Engineer: The target is a toxin from Actinomycetota, possibly a single domain of it: MEILRSAFRHGVADEDIHHALRGALAVDEVGEDPLRYLVLGPDRAGNLLELVVLDRPQGPAVIHAMGMRPKYRSLLPKGW

The starting antibody Fv is: VH: QVQLQHSGGGLEQPGGSLRISCAASGFTFKDSYMSWVRQAPGKGLQWVSTISHSGSDIHYADSVRGRFTVSRDTSKNMVYLQMNSLRVEDTALYYCVKVQILRHFWGQGTLVTVSS VL: DIQMTQSPATLSVSPGETVTLSCRASQSVYFFVAWYRHKAGQAPMILVSGGSIRGSGAPARFSGSGYGTEFTLTITSLQSEDFAVYYCLQYYNGRATFGQGTKVEVK

The predicted pose of the binder on its target:
Amino acid sequence: MEILRSAFRHGVADEDIHHALRGALAVDEVGEDPLRYLVLGPDRAGNLLELVVLDRPQGPAVIHAMGMRPKYRSLLPKGW
Amino acid sequence: QVQLQHSGGGLEQPGGSLRISCAASGFTFKDSYMSWVRQAPGKGLQWVSTISHSGSDIHYADSVRGRFTVSRDTSKNMVYLQMNSLRVEDTALYYCVKVQILRHFWGQGTLVTVSS
Amino acid sequence: DIQMTQSPATLSVSPGETVTLSCRASQSVYFFVAWYRHKAGQAPMILVSGGSIRGSGAPARFSGSGYGTEFTLTITSLQSEDFAVYYCLQYYNGRATFGQGTKVEVK
Repeated sequence: MEILRSAFRHGVADEDIHHALRGALAVDEVGEDPLRYLVLGPDRAGNLLELVVLDRPQGPAVIHAMGMRPKYRSLLPKGW
Repeated sequence: QVQLQHSGGGLEQPGGSLRISCAASGFTFKDSYMSWVRQAPGKGLQWVSTISHSGSDIHYADSVRGRFTVSRDTSKNMVYLQMNSLRVEDTALYYCVKVQILRHFWGQGTLVTVSS
Repeated sequence: DIQMTQSPATLSVSPGETVTLSCRASQSVYFFVAWYRHKAGQAPMILVSGGSIRGSGAPARFSGSGYGTEFTLTITSLQSEDFAVYYCLQYYNGRATFGQGTKVEVK
């Protein structure tokens, strides 16, 4: 999955973004044109990240990554 | 709360035409891609067509391309499937589906029967 | 078009067993996979989305796994309502391609 320059604005490492994608705990649709998804998942140290993924015609891309904000806590599965 | 209500459907002869529709309501955010999915008697689920909210991104299954046209009326939250040059193999229960990663919402389906 | 291949085609099992269903995509679909249970005369029920995330209202005995091309659905302690047809679905790039289904039937 492509990771755009904008996804690095908050200093999240490439490997941590990929880790969070593979270990996603929650995914929710948050926009369209193109389809846009919020992805919540852990980095390699277990810290929760929030990612934004575009589902573009040329392929999906991560456009945003940062430490998960508290307002998304309710989307997580029980026990997190 | 998302609700999907079907209308249309019925019996047609091979080569005939029919239009089915789906009314969407209860969206709390933005509309997403809407899909048509069908199930022929004794068969599995088959994707038919997808249309984006804006109508700018449209896809068809090969089995219906050139015969079916998906469209929508955003002011009425309606999705339509115009079915032309109907074949017996188009006989199925047709579902309107709102596809989202966490919430896939299905209508109740409408029956289309094509027989001579 | 992205092909979704399910296995097995049919599975004969007893209530209370644990089963694993498989789905393979012809190319990477990342996490864009869902699993449905479909009982005759009912609308399909979402069990898992995002490859591994249990859908709202899906019983805890259902769990999904996978990313990329290989996906599984595990059902622990099968209940009477679980004897049905199960579909995997890819929804990458706004399309919805189904596997052919796995029928889970009572032994």

All structures and effects on binding here are computed by a model, not measured.

Numbering sequentially along each chain, what does light-chain Y30M/I53Y do?

Analyst: It ranks worse than the starting design, which remains the parent sequence. Light-chain Y30 rests against target M1 and P60, and light-chain I53 lies along the target strand at L25, A26 and V27. The candidate cannot be placed reliably, so what the new side chains touch is unknown.

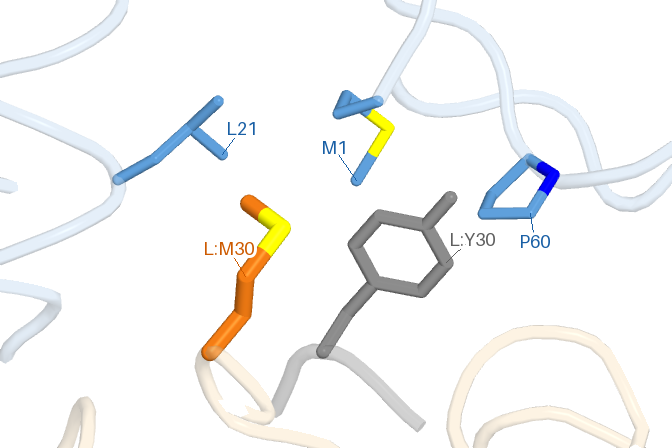
Light-chain Y30M is shown near target M1, L21 and P60, with the old side chain gray, the new one orange and target residues blue. Here and below, any dashes link polar atoms that lie close in one sampled model; some don't hold up in repeat predictions, and the text doesn't count them.

Engineer: What about heavy-chain K30H with light-chain F31W?

Analyst: Predicted affinity falls. Heavy-chain K30 only grazes target E32, whereas light-chain F31 sits on target V27 and V39. Tryptophan may be too bulky for that hydrophobic patch, but with no dependable structure, that is only an inference.

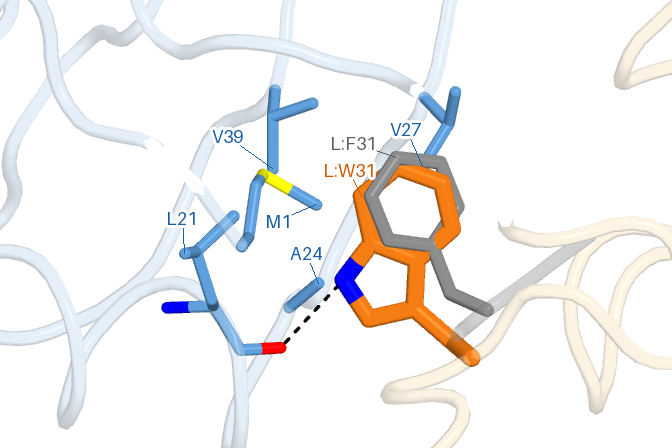
Light-chain F31W is shown with target M1, L21, A24, V27 and V39.

Engineer: How does heavy-chain S32Y/I101F fare?

Analyst: It ranks lower. Heavy-chain S32 lies at the fringe of target E29 and E32, and I101 in CDR-H3 nestles against target V27 and Y37. Both mutations add aromatic bulk that might crowd the interface, though the modelled complex is too uncertain to show it.

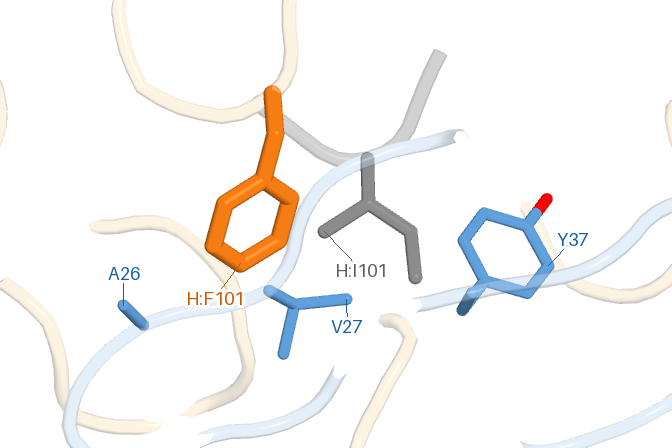
Heavy-chain I101F appears beside target A26, V27 and Y37.

Engineer: And heavy-chain D31K with light-chain F32E?

Analyst: Predicted affinity falls sharply, and no trustworthy pose emerges. Heavy-chain D31 only brushes target E29 and E32, while light-chain F32 leans on target Y37. Trading that aromatic ring for a negative charge on an acidic target is plausibly costly, but the mutations cannot be separated.

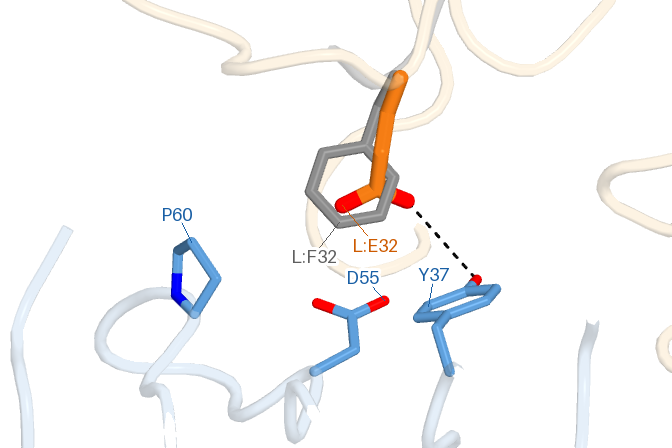
Light-chain F32E is drawn with target Y37, D55 and P60.

Engineer: What happens with heavy-chain Q100K and light-chain F31L?

Analyst: Predicted affinity rises, and this candidate becomes the parent sequence. Heavy-chain Q100 hydrogen-bonds to target E29, whereas the lysine forms a salt bridge with target D28, a natural match for this acidic strand. The light-chain leucine only skims target V27 and V39, where phenylalanine packs. Elsewhere, heavy-chain S52 gains a hydrogen bond to target D33, and light-chain Y30 leaves target P60. Either mutation, or both, could account for the gain.

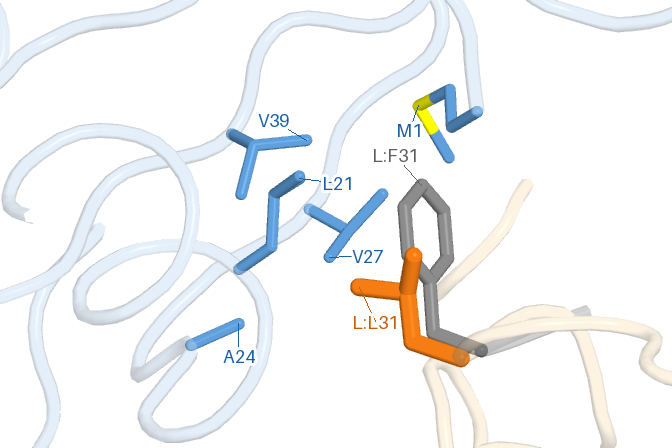
Light-chain F31L is shown with target M1, L21, A24, V27 and V39.

Engineer: How about heavy-chain Y33T with light-chain L31M?

Analyst: That ranks worse than the new parent sequence. Heavy-chain Y33 lies against target E32 and L35 and hydrogen-bonds to the latter's backbone; threonine offers just a hydrogen bond to target E32. The light-chain methionine reaches target V39, and some packing appears elsewhere, but apparently too little to replace the tyrosine.

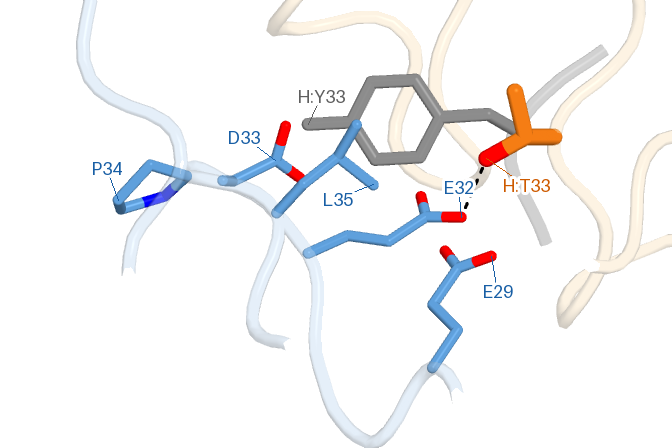
Heavy-chain Y33T appears with target E29, E32, D33, P34 and L35.

Engineer: What comes of heavy-chain S56G with light-chain I53M?

Analyst: The candidate ranks lower. Glycine lacks the hydroxyl of heavy-chain S56, and the hydrogen bond to target D33 disappears. The light-chain methionine covers target L25 to V27 as isoleucine does, and adds target A24. The lost bond or the extra flexibility of either replacement could be responsible.

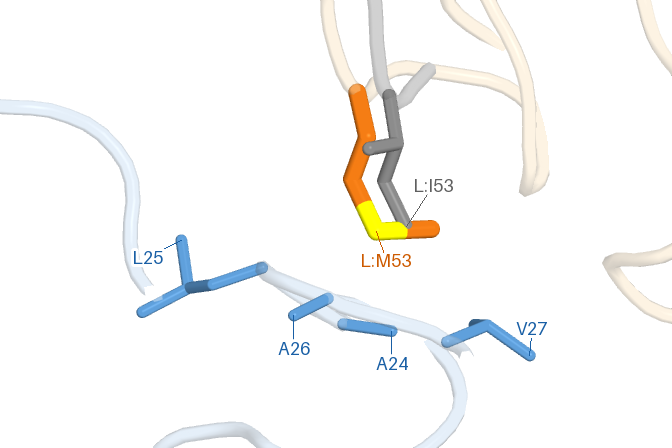
Light-chain I53M is drawn beside target A24, L25, A26 and V27.

Engineer: And heavy-chain Y33H/I101T?

Analyst: Predicted affinity falls. Histidine still touches target L35 and hydrogen-bonds to target E29, but lacks the tyrosine's backbone bond. Threonine hydrogen-bonds to target D28 while giving up the isoleucine's packing against target V27 and Y37. The new polar contacts seem a poor exchange, although light-chain contacts also shift.

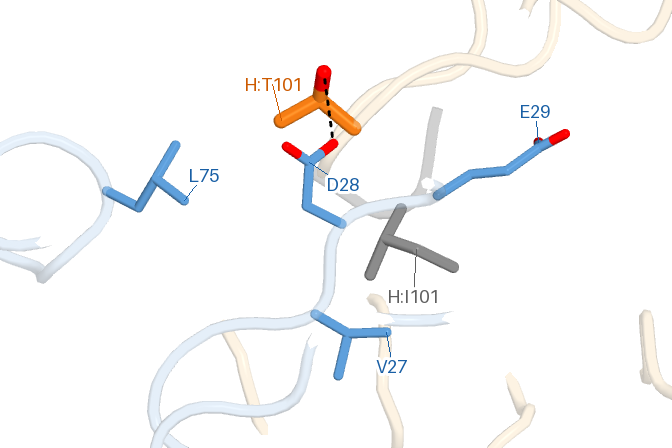
Heavy-chain I101T is shown with target V27, D28, E29 and L75, with the old binder laid onto the new pose.

Engineer: What does light-chain Y30D/G94Q do?

Analyst: It ranks far higher and takes over as the parent sequence. Aspartate preserves the tyrosine's packing and backbone hydrogen bond at target M1. In CDR-L3, glycine hardly reaches target D55, but glutamine hydrogen-bonds to it and lies along target D55, R56 and P57. Heavy-chain contacts grow too: Y33 bonds to the backbone of target D33, the I101 backbone bonds to target E29, and L102 meets target V27. The glutamine is the more obvious explanation, though no candidate isolates it.

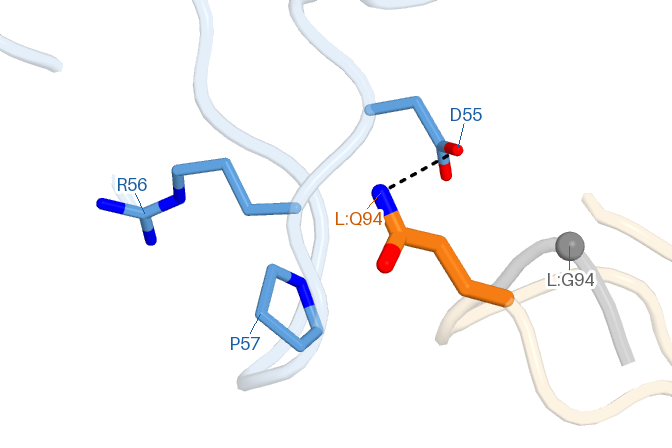
Light-chain G94Q appears with target D55, R56 and P57.

Engineer: How does light-chain L31F/I53F compare?

Analyst: It ranks worse. Restoring phenylalanine at light-chain 31 adds target V27 to the contact with target V39, and light-chain F53 covers the same residues as isoleucine. However, heavy-chain L102 loses target V27 and light-chain F32 loses target V53, suggesting that the larger rings disturb nearby packing.

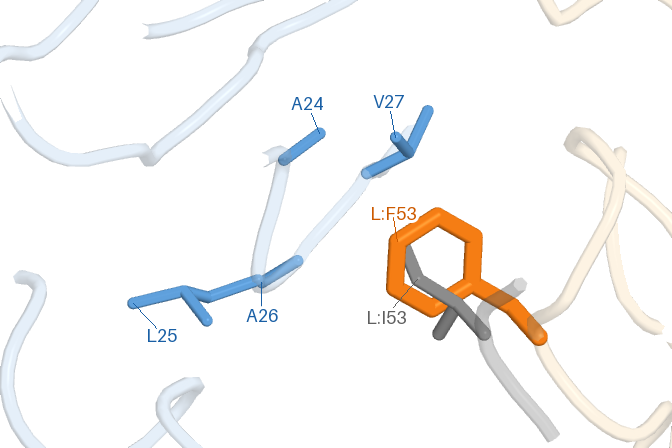
Light-chain I53F is shown beside target A24, L25, A26 and V27.

Engineer: What if light-chain L31F is paired with heavy-chain S52R?

Analyst: Predicted affinity falls steeply. The phenylalanine contacts target L21, V27 and V39, but arginine trades the serine's hydrogen bond to target D33 for contact with target P34. Heavy-chain Y33 loses its packing on target E32 and its backbone bonds to target D33 and L35, bonding to target D55 instead. The long side chain probably disrupts this loop's fit despite its complementary charge.

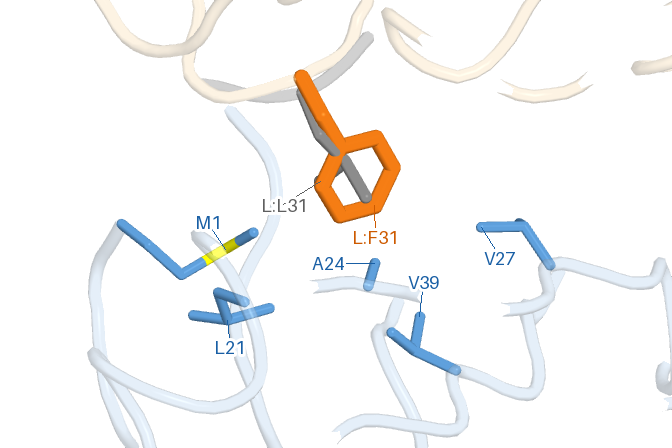
Light-chain L31F is drawn with target M1, L21, A24, V27 and V39.

Engineer: And light-chain Y91F/N93S?

Analyst: The ranking is essentially unchanged, so the parent sequence stays. Phenylalanine meets target Y37 as tyrosine does, suggesting that the hydroxyl is dispensable. Light-chain N93 only grazes target R56, P57 and G59, so little seems lost when serine makes no lasting contact.

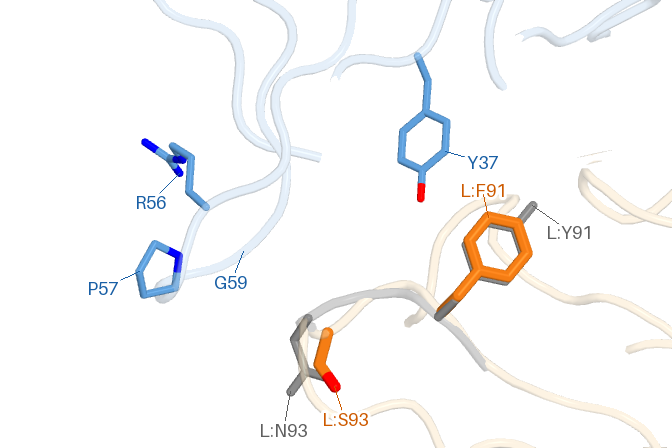
Light-chain Y91F/N93S appears with target Y37, R56, P57 and G59.

Engineer: What about heavy-chain D57T with light-chain D30N?

Analyst: Predicted affinity holds about level, and neither mutation is kept. Heavy-chain D57 touches target D33 and makes a backbone hydrogen bond with it, but also brings like charges together. Threonine removes both contact and repulsion, which may cancel out. The light-chain asparagine stays against target M1 without the aspartate's hydrogen bond.

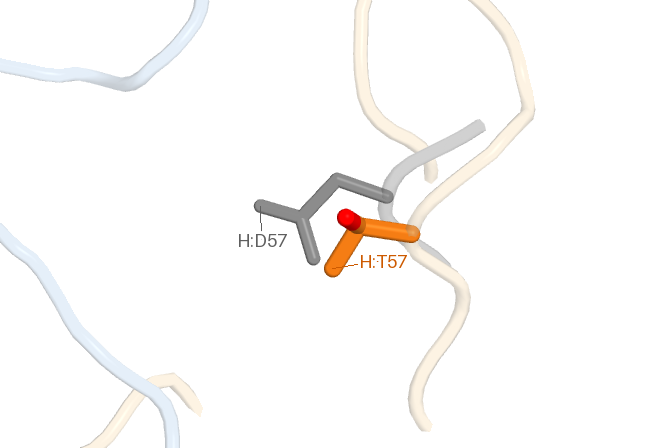
Heavy-chain D57T is shown with the old binder laid onto the new pose and no target residue close enough to draw.

Engineer: How does heavy-chain Y33R/L102W fare?

Analyst: This candidate ranks lower, and it docks differently. Tryptophan extends the leucine's contact with target V27 to target Y37, V39 and V53, but arginine retains none of the tyrosine's hold on target E32, D33 and L35. Broader hydrophobic coverage apparently fails to compensate.

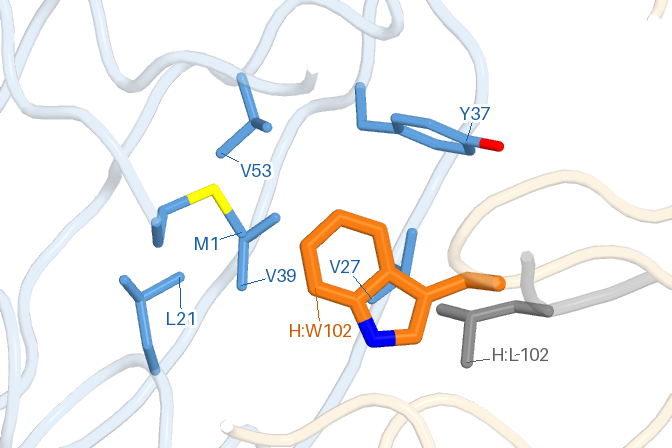
Heavy-chain L102W is drawn with target M1, L21, V27, Y37, V39 and V53, with the old binder overlaid on the new pose.

Engineer: What happens with heavy-chain K30N/S52H?

Analyst: Predicted affinity falls. Heavy-chain position 30 makes no persistent target contact in either form. Histidine bonds to the backbone of target E32 in place of the serine's bond to target D33, and heavy-chain Y33 and H53 lose their hydrogen bonds to that loop. Heavy-chain K100 gains bonds to target Y37 and D55, but enlarging the serine again looks disruptive.

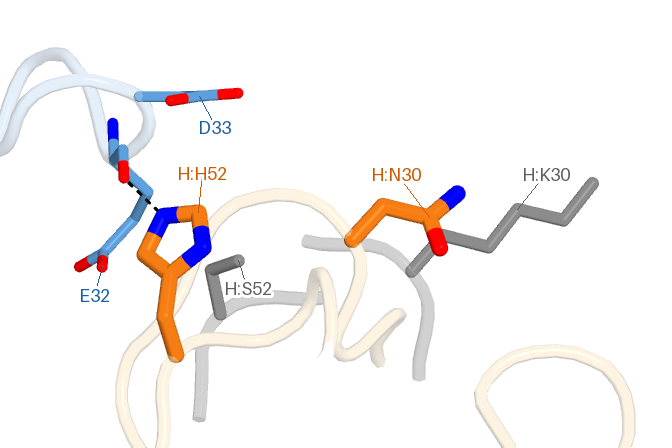
Heavy-chain K30N/S52H appears with target E32 and D33.

Engineer: And heavy-chain I101Y/L102V?

Analyst: It ranks worse. Heavy-chain I101 fits against target V27, D28, E29 and Y37, with a backbone hydrogen bond to target E29, which tyrosine merely brushes. Valine, shorter than leucine, scarcely reaches target V27. CDR-H3 seems to need the shape of these side chains as well as their hydrophobicity.

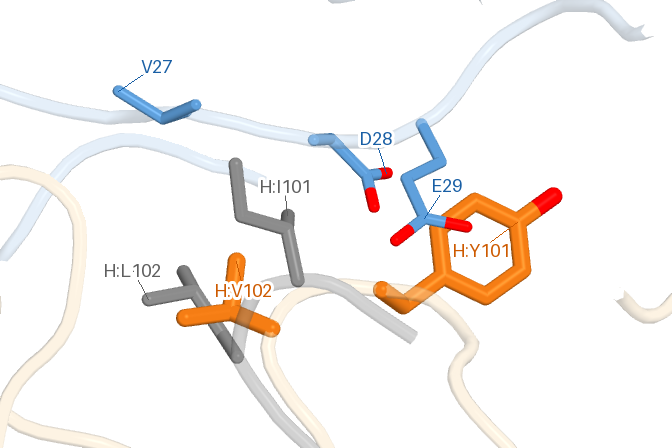
Heavy-chain I101Y/L102V is shown with target V27, D28 and E29, with the old binder superimposed on the new pose.

Engineer: What does heavy-chain S52H/I101R do?

Analyst: It ranks far lower. Histidine touches target D33 without the serine's hydrogen bond. Arginine lies against target D28, E29 and Y37 but forms no salt bridge, and it loses target V27 and the backbone bond. Heavy-chain Y33 again loses its bonds to the target backbone, so both the loop and strand contacts appear to suffer.

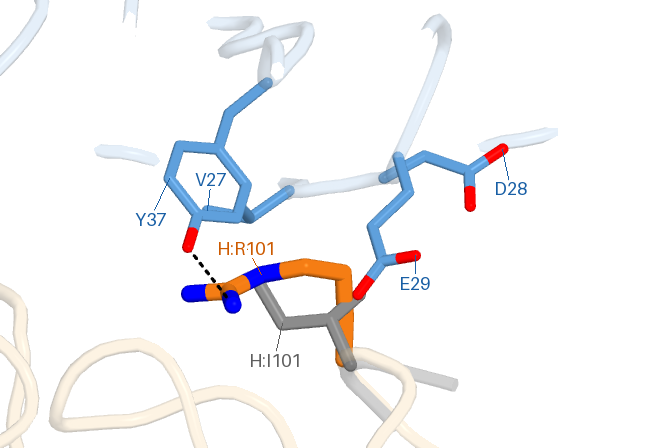
Heavy-chain I101R is drawn beside target V27, D28, E29 and Y37.

Engineer: How about heavy-chain K100N with light-chain Q94I?

Analyst: Predicted affinity falls a long way, and the candidate has no reliable placement. In the parent sequence, heavy-chain K100 now only grazes target E29, while light-chain Q94 hydrogen-bonds to target D55. An isoleucine side chain cannot make that bond, though losing the lysine's charge near an acidic surface may also matter.

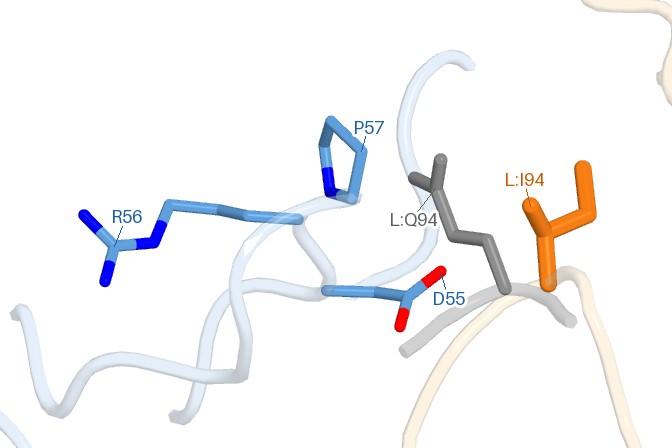
Light-chain Q94I appears with target D55, R56 and P57, with the variant laid onto the earlier design's pose.

Engineer: Which design ranks highest overall?

Analyst: The one carrying heavy-chain Q100K and light-chain Y30D/F31L/G94Q. It ranks far better than the start, and its interface is predicted with confidence.

Its sequence is: VH: QVQLQHSGGGLEQPGGSLRISCAASGFTFKDSYMSWVRQAPGKGLQWVSTISHSGSDIHYADSVRGRFTVSRDTSKNMVYLQMNSLRVEDTALYYCVKVKILRHFWGQGTLVTVSS VL: DIQMTQSPATLSVSPGETVTLSCRASQSVDLFVAWYRHKAGQAPMILVSGGSIRGSGAPARFSGSGYGTEFTLTITSLQSEDFAVYYCLQYYNQRATFGQGTKVEVK

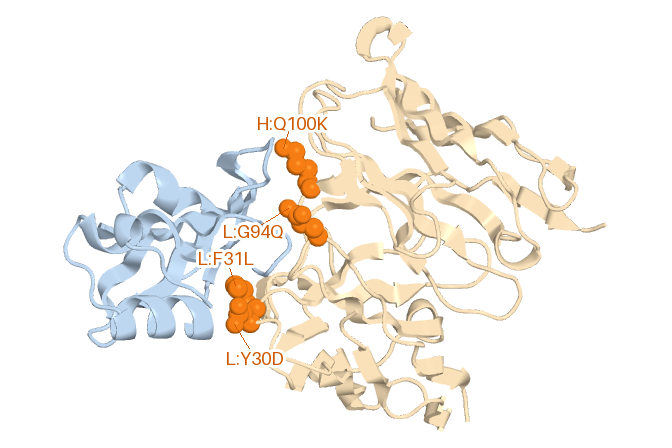
The whole final complex is shown with the target pale blue, the binder pale orange and side chains that differ from the start as orange spheres.

Engineer: What does this target want from a binder?

Analyst: The mutations come in pairs, so individual preferences are inferred. At the target loop from E32 to L35, the predictions favor heavy-chain Y33 for packing and backbone hydrogen bonds, with small hydroxyl side chains at heavy-chain 52, 54 and 56 around target D33. Over target A24 to V27, Y37 and V39, they favor aliphatic residues, namely heavy-chain I101 and L102 and light-chain L31 and I53, alongside aromatic rings at light-chain 32 and 91. They also favor light-chain Q94 reaching target D55 and lysine at heavy-chain 100, although its salt bridge does not persist. Light-chain 30 accepts aspartate or asparagine, and light-chain 93 and heavy-chain 57 appear tolerant.

The predictions argue against enlarging heavy-chain S52, replacing heavy-chain Y33, putting a charge at light-chain 32, or adding large rings at the aliphatic positions. Nor do they favor arginine at heavy-chain 33, 52 or 101, where close fit seems to matter more than matching the target's negative charge.